# A nanobody against a BrnT family toxin

Target, a BrnT family toxin from Betaproteobacteria: MSSLFDFGWDEHKARTNLSKHGVSFQLATSVFRDSLSMTIFDDKHSEHETRWVTLGRAENGQLLVVVHTTEEISATELHIRIISARRADRDEARNYEEVPR

Starting nanobody, numbered sequentially along the chain: QVQLQESGGGLVQAGGSLRLSCAASEHNSSIQTLGWFRQAPGKEREFVAAIIRRTGRTYYADSVKGRFTISRDNAKRTQYLQMSSLKPEDTAVYYCAAKYNINLLDEEEAYVYWGQGTQVTVSS

Predicted complex (target, then binder):
């Protein structure tokens, strides 16, 4: 295990996200250690910056949907800015569980 | 179900070049990262290179930087590893691999699909 993550976020967004969704950005960071997480490019919101959506399991066992950017420093070092995080809905959970692995 | 198949391996003199190819049996839009790993006899399998399918960004192990180039052709469902300035220590079975996320690029446990491998032997 050699991967190194450096997480950042806007603190106001973190507070708003916790109030709205009951998910801390601190918890959301654990999704990036889920080796089976699924990441897609966010075409709609990537006109001005590169955004991704990651569906993954957090350390407390919840399945989360995390919107973020990345700056890849190397194959083992990633700078991640978290924009929002929420619990996956039923369809997203099914998608995570049923994708070929 | 995606199946990966490598080709292009063989015997090459030190300093030479070789191009590996890896074809996927079908499209899978959830695949986001394509990678190459290698395993020398008696050693653990190690990361060589990765490419993010959507953006084309590439990453390399330090041991191959400047000598190897990963690329992909999404229309052909094929990824490539161009190897140059080959050294005897590059001798290994090379595996192509694919996964669903853009993190953990050097962690083989994160890769879901694997080819059977192709032998590359670099003689001195």
């Amino acid at each position: 295990m050699s991967s190194l993550f450096d997480f950042g976020w806007d603190e106001h967004k973190a507070r708003t996200n916790l109030s709205k969704h009951g998910v801390s950005f601190q918890l959301a960071t654990s999704v990036f250690r889920d080796s089976l997480s699924m990441t897609i490019f966010d075409d709609k919101h990537s006109e001005h910056e590169t955004r991704w959506v990651t569906l993954g399991r957090a350390e407390n066992g919840q399945l989360l949907v995390v919107v973020h950017t990345t700056e890849e420093i190397s194959a083992t070092e990633l700078h991640i800015r978290i924009i929002s995080a929420r619990r996956a809905d039923r369809d997203e959970a099914r998608n995570y569980e049923e994708v070929p692995r | 179900q995606v199946q990966l198949q490598e080709s292009g391996g063989g015997l090459v003199q030190a300093g030479g070049s070789l191009r590996l190819s890896c074809a996927a049996s079908e499209h899978n839009s959830s695949i986001q990262t394509l990678g190459w790993f290698r395993q020398a006899p008696g050693k653990e399998r190690e990361f060589v290179a990765a490419i993010i399918r959507r953006t084309g960004r590439t990453y390399y192990a330090d041991s191959v930087k400047g000598r190897f180039t990963i690329s992909r052709d999404n229309a052909k469902r094929t990824q490539y590893l161009q190897m140059s300035s080959l050294k005897p220590e590059d001798t290994a079975v090379y595996y192509c691999a694919a996964k669903y996320n853009i993190n953990l690029l050097d962690e083989e446990e994160a890769y879901v699909y694997w080819g059977q491998g192709t032998q590359v032997t670099v003689s001195s």

All structures and binding changes described here were predicted by a computational model, and none was measured.

## L105R

The L105R candidate was predicted to bind less well than the starting baseline. In the binder's CDR3, leucine had only grazed target A75, whereas arginine formed a hydrogen bond to its backbone. Binder Q32 also shifted its packing from target W52 to T39. The new bond may not have compensated for that shift.

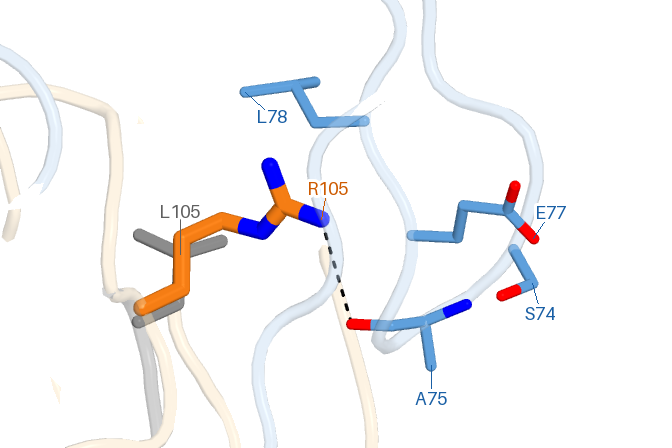
L105R near target S74, A75, E77 and L78, with the old side chain gray, the new one orange and target residues blue. These views use one predicted model apiece and draw its polar contacts as dashes; a bond that most other predictions lack is treated as absent in the text.

## D106S

In simulations, D106S bound about as favorably as the baseline, which was kept. The CDR3 aspartate had hydrogen-bonded to target S2 and touched T76, while serine rested against M1 instead. The even trade suggested that the original contacts were dispensable.

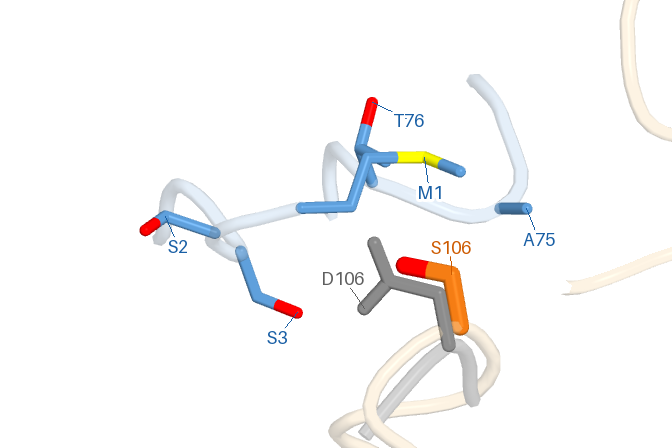
D106S near target M1, S2, S3, A75 and T76.

## R54S+E107D

Swapped into the baseline, R54S+E107D impaired predicted binding. In CDR2, serine preserved arginine's contact with target F41 but lost its salt bridge to D43. In CDR3, the shorter aspartate gave up glutamate's contact with target M1. Either loss could have mattered.

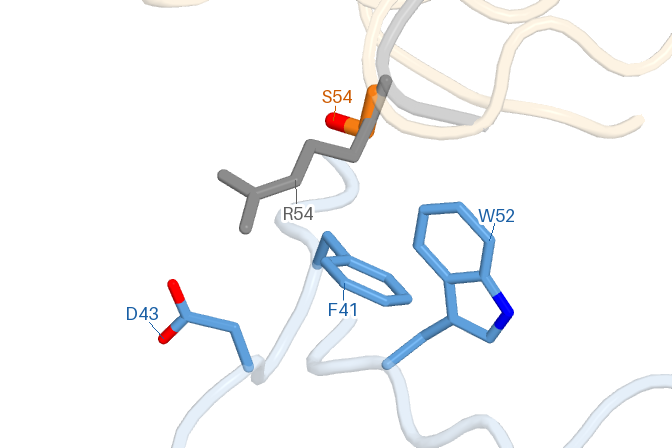
R54S near target F41, D43 and W52.

## N101T+V112L

N101T+V112L was a large predicted regression. Binder N101 had hydrogen-bonded to the backbone of target S35 and S37 and to the S37 side chain, while binder V112 had lain against target R101. The candidate could not be placed reliably on the target. Threonine may have lacked the reach of asparagine's amide, but the two CDR3 mutations were not separated.

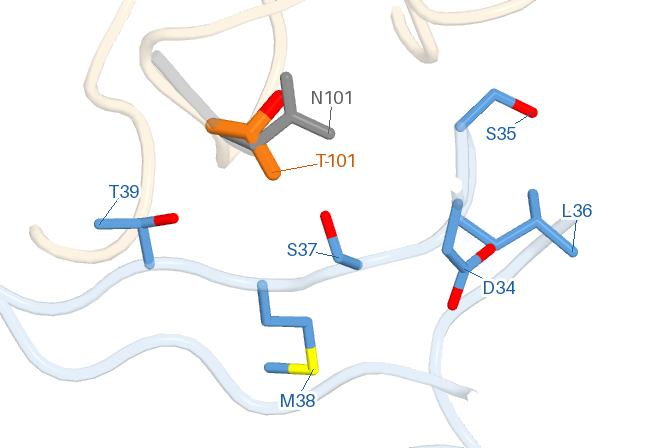
N101T near target D34, S35, L36, S37, M38 and T39.

## I102T+D106N

The modelled I102T+D106N candidate bound far less favorably than the baseline, and its position on the target was uncertain. Binder I102 had nestled against target T39 and W52, a surface suited to a nonpolar side chain. Since D106 had already tolerated serine, the smaller, more polar threonine at 102 was the likelier, though unproven, cause.

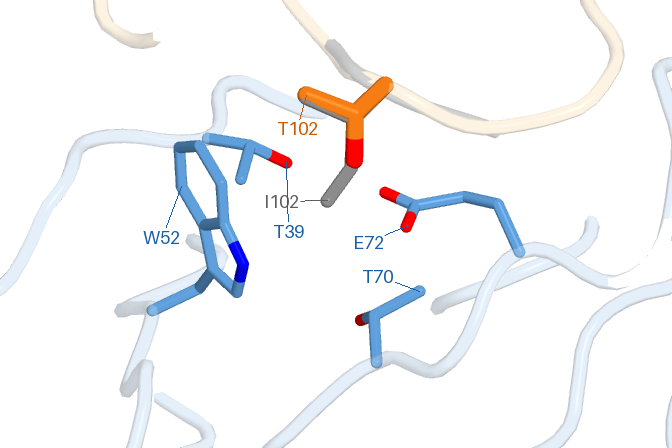
I102T near target T39, W52, T70 and E72.

## N103F+V112L

Introducing N103F+V112L boosted predicted binding, and the candidate became the baseline. Binder N103 had touched target F5 and hydrogen-bonded to the F32 backbone. Phenylalanine traded that bond for packing against F5, F32, H68, L78 and I80, a largely hydrophobic pocket formed by strands and a helix.

Leucine at binder 112 met target L36 instead of R101. Binder N101 gained a hydrogen bond to the target D34 backbone, while binder L104 and A110 loosened from target S35. Filling the pocket was a plausible source of the gain, although neither mutation was tested alone.

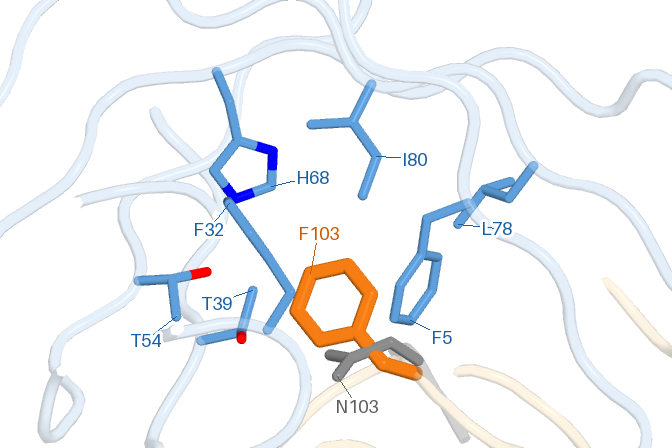
N103F among target F5, F32, T39, T54, H68, L78 and I80.

## R54L

R54L fell far below the new baseline in predicted binding. Leucine still touched target F41, but the salt bridge to D43 disappeared, as did the contact between binder T55 and F41. Beyond removing a charge, the branched side chain may have fitted poorly and disturbed its CDR2 neighbor.

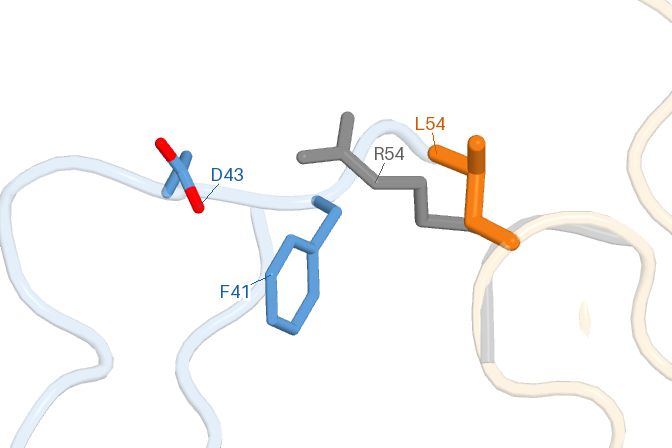
R54L near target F41 and D43.

## F103L+Y113I

In simulations, F103L+Y113I bound much less favorably. Leucine at binder 103 retained target F5 and F32 but lost H68, L78 and I80. Isoleucine at 113 gave up tyrosine's faint contact with target V99 and P100, and the bond from binder N101 to target D34 vanished. An underfilled pocket seemed the most likely explanation.

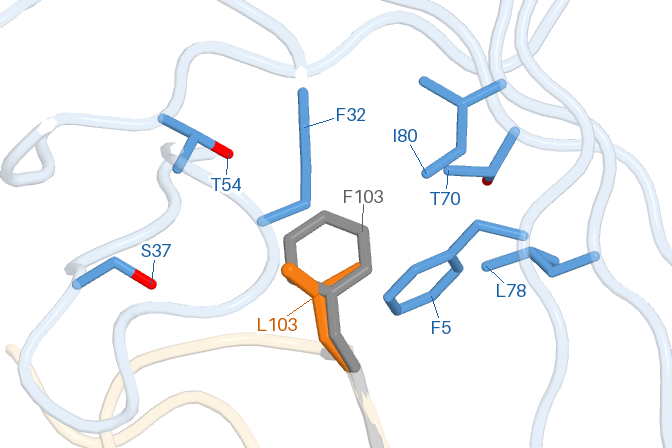
F103L among target F5, F32, S37, T54, T70, L78 and I80.

## R54K+T55S

Placed in the baseline, R54K+T55S weakened predicted binding. Lysine kept the positive charge and the contact with target F41, yet formed no salt bridge to D43. Serine, lacking threonine's methyl group, held target W52 but lost F41. Both chemically conservative mutations thus shed a contact.

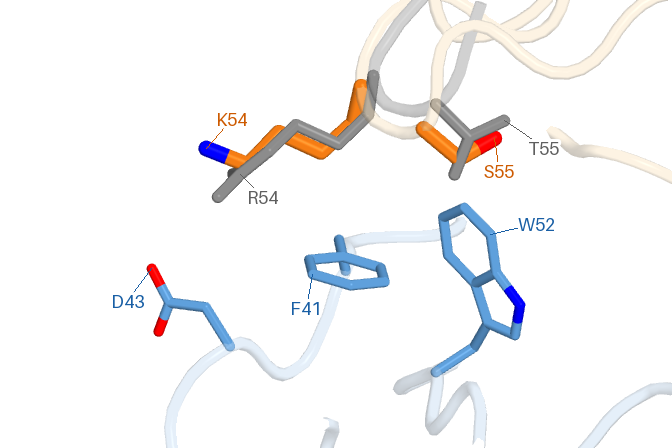
R54K+T55S near target F41, D43 and W52.

## R54A+Y100H

R54A+Y100H was a predicted improvement, and both mutations were carried forward. Alanine gave up the salt bridge to target D43 but lay against both F41 and W52. In CDR3, histidine preserved tyrosine's packing with target M38 and V99 and its backbone hydrogen bond to T39. Binder Y113 settled against target P100.

The salt bridge was evidently not essential. A compact methyl group may have suited the aromatic pair better than leucine had, but histidine could also have supplied the gain.

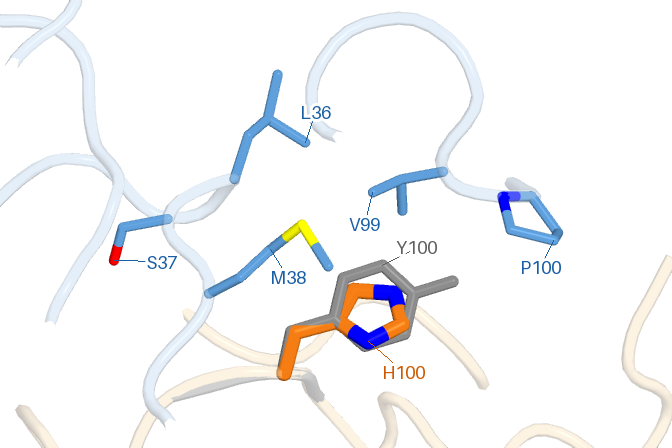
Y100H near target L36, S37, M38, V99 and P100.

## S30V

The modelled S30V candidate bound about as well as the baseline and was not adopted. In CDR1, valine firmed up serine's glancing contact with target M38. Elsewhere, binder D106 gained target M1 while binder E107 lost target S2. The extra hydrophobic contact brought no evident net benefit.

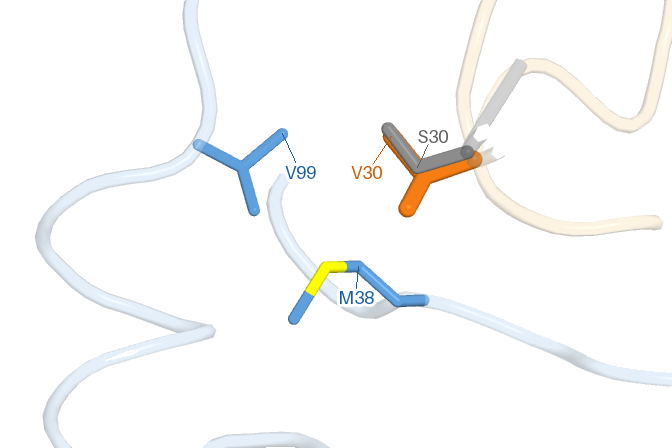
S30V near target M38 and V99.

## E109D+L112W

Adding E109D+L112W to CDR3 impaired predicted binding. Aspartate lost glutamate's light touch on target S35, while tryptophan kept L36 and also reached target R101. Binder I52 gained packing with target W52, but binder N101 lost its bond to target D34. The bulky ring may have displaced the loop enough to outweigh the added contacts.

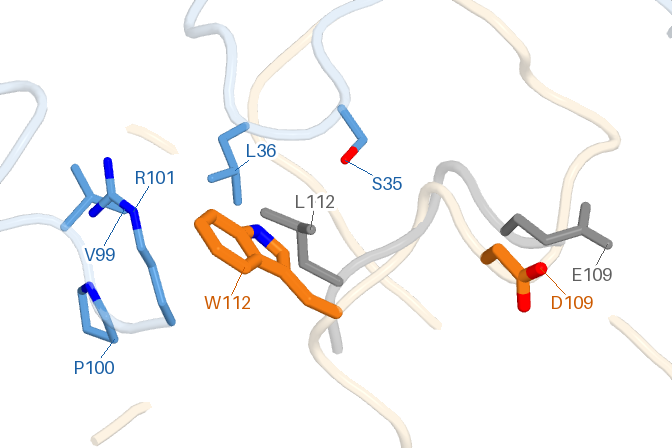
E109D+L112W near target S35, L36, V99, P100 and R101.

## N101D

N101D was a predicted regression. Aspartate kept the hydrogen bond to the target S37 side chain but lost those to the D34 and S37 backbone. Binder I52 moved against target W52, and binder E107 left target S2. Asparagine can donate hydrogen bonds to backbone carbonyls and a charged aspartate cannot, which probably explained the decline.

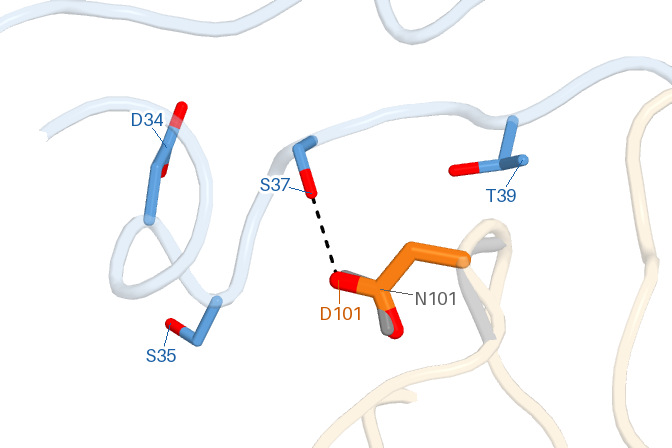
N101D near target D34, S35, S37 and T39.

## I52N+A54G

In simulations, I52N+A54G bound far less favorably than the baseline. Binder position 52 only skimmed target W52 with either side chain, but glycine at 54 lost alanine's hold on F41 and W52. Binder Y113 also left target P100, and new packing against target E72, A75 and R33 did not compensate. The missing methyl group, a more flexible CDR2 or the polar asparagine could each have contributed.

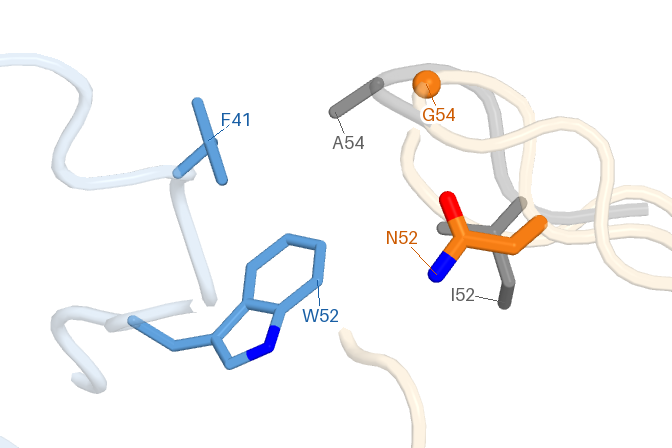
I52N+A54G near target F41 and W52.

## F103L+L104G

Swapped into the baseline, F103L+L104G sharply reduced predicted binding. Leucine at binder 103 again lost target H68, L78 and I80, and glycine at 104 kept only a trace of the contact with F5. Binder I52 gained target W52, while binder N101 lost target D34. A second large decline with F103L strengthened the case for an aromatic ring, though it again had a companion mutation.

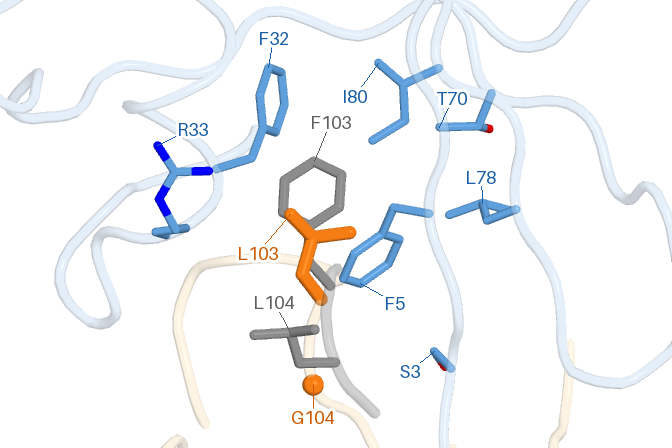
F103L+L104G near target S3, F5, F32, R33, T70, L78 and I80.

## A110N

A110N improved on the baseline in predicted binding and was retained. The CDR3 alanine had scarcely reached target S35, whereas asparagine sat against it. Binder N101 lost its bond to the target S37 backbone but kept those to the D34 backbone and the S37 side chain. A longer, neutral polar residue apparently suited this polar loop.

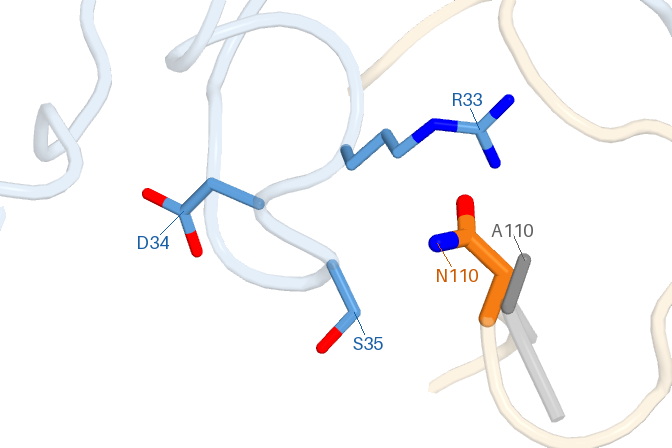
A110N near target R33, D34 and S35.

## The final design and the target's preferences

The best design combined R54A+Y100H+N103F+A110N+V112L. It was predicted to bind far better than the starting nanobody, with a confidently modelled interface.

Final sequence: QVQLQESGGGLVQAGGSLRLSCAASEHNSSIQTLGWFRQAPGKEREFVAAIIRATGRTYYADSVKGRFTISRDNAKRTQYLQMSSLKPEDTAVYYCAAKHNIFLLDEEENYLYWGQGTQVTVSS

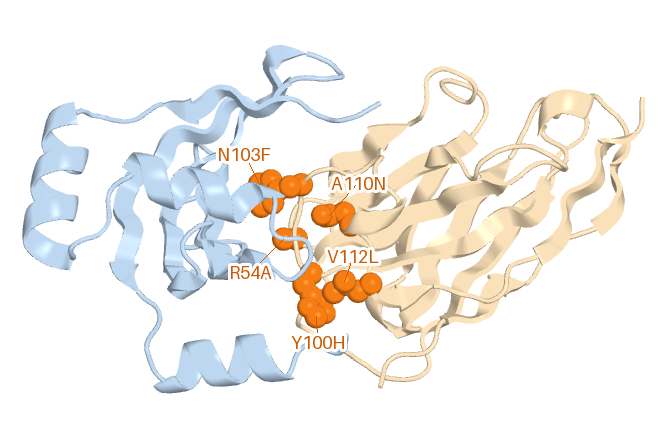
The final complex, with the target pale blue, the binder pale orange and side chains that differ from the start as orange spheres.

The predictions favored a hydrophobic core in CDR3: phenylalanine at binder 103 in the pocket of target F5, F32, H68, L78 and I80, flanked by I102 against target T39 and W52 and by L104 against target F5 and R33. The target's D34–S37 loop was best served by neutral amides at binder 101 and 110, with leucine at 112 beside target L36.

In CDR2, the favored design placed the small A54 and T55 against target F41 and W52, and kept R57 and Y59 bonded to target E72. Binder Q32 and H100 hydrogen-bonded to the target T39 backbone. Binder positions 32, 57 and 59 were never varied, and histidine at 100 was tested only alongside R54A.

The predictions argued most directly against leucine at binder 54, aspartate at 101 and arginine at 105. Paired mutations also cautioned against shrinking 102, 103 or 104, using glycine at 54 or placing tryptophan at 112. Overall, they favored a filled pocket and well-matched hydrogen bonds over simply adding contacts at the rim.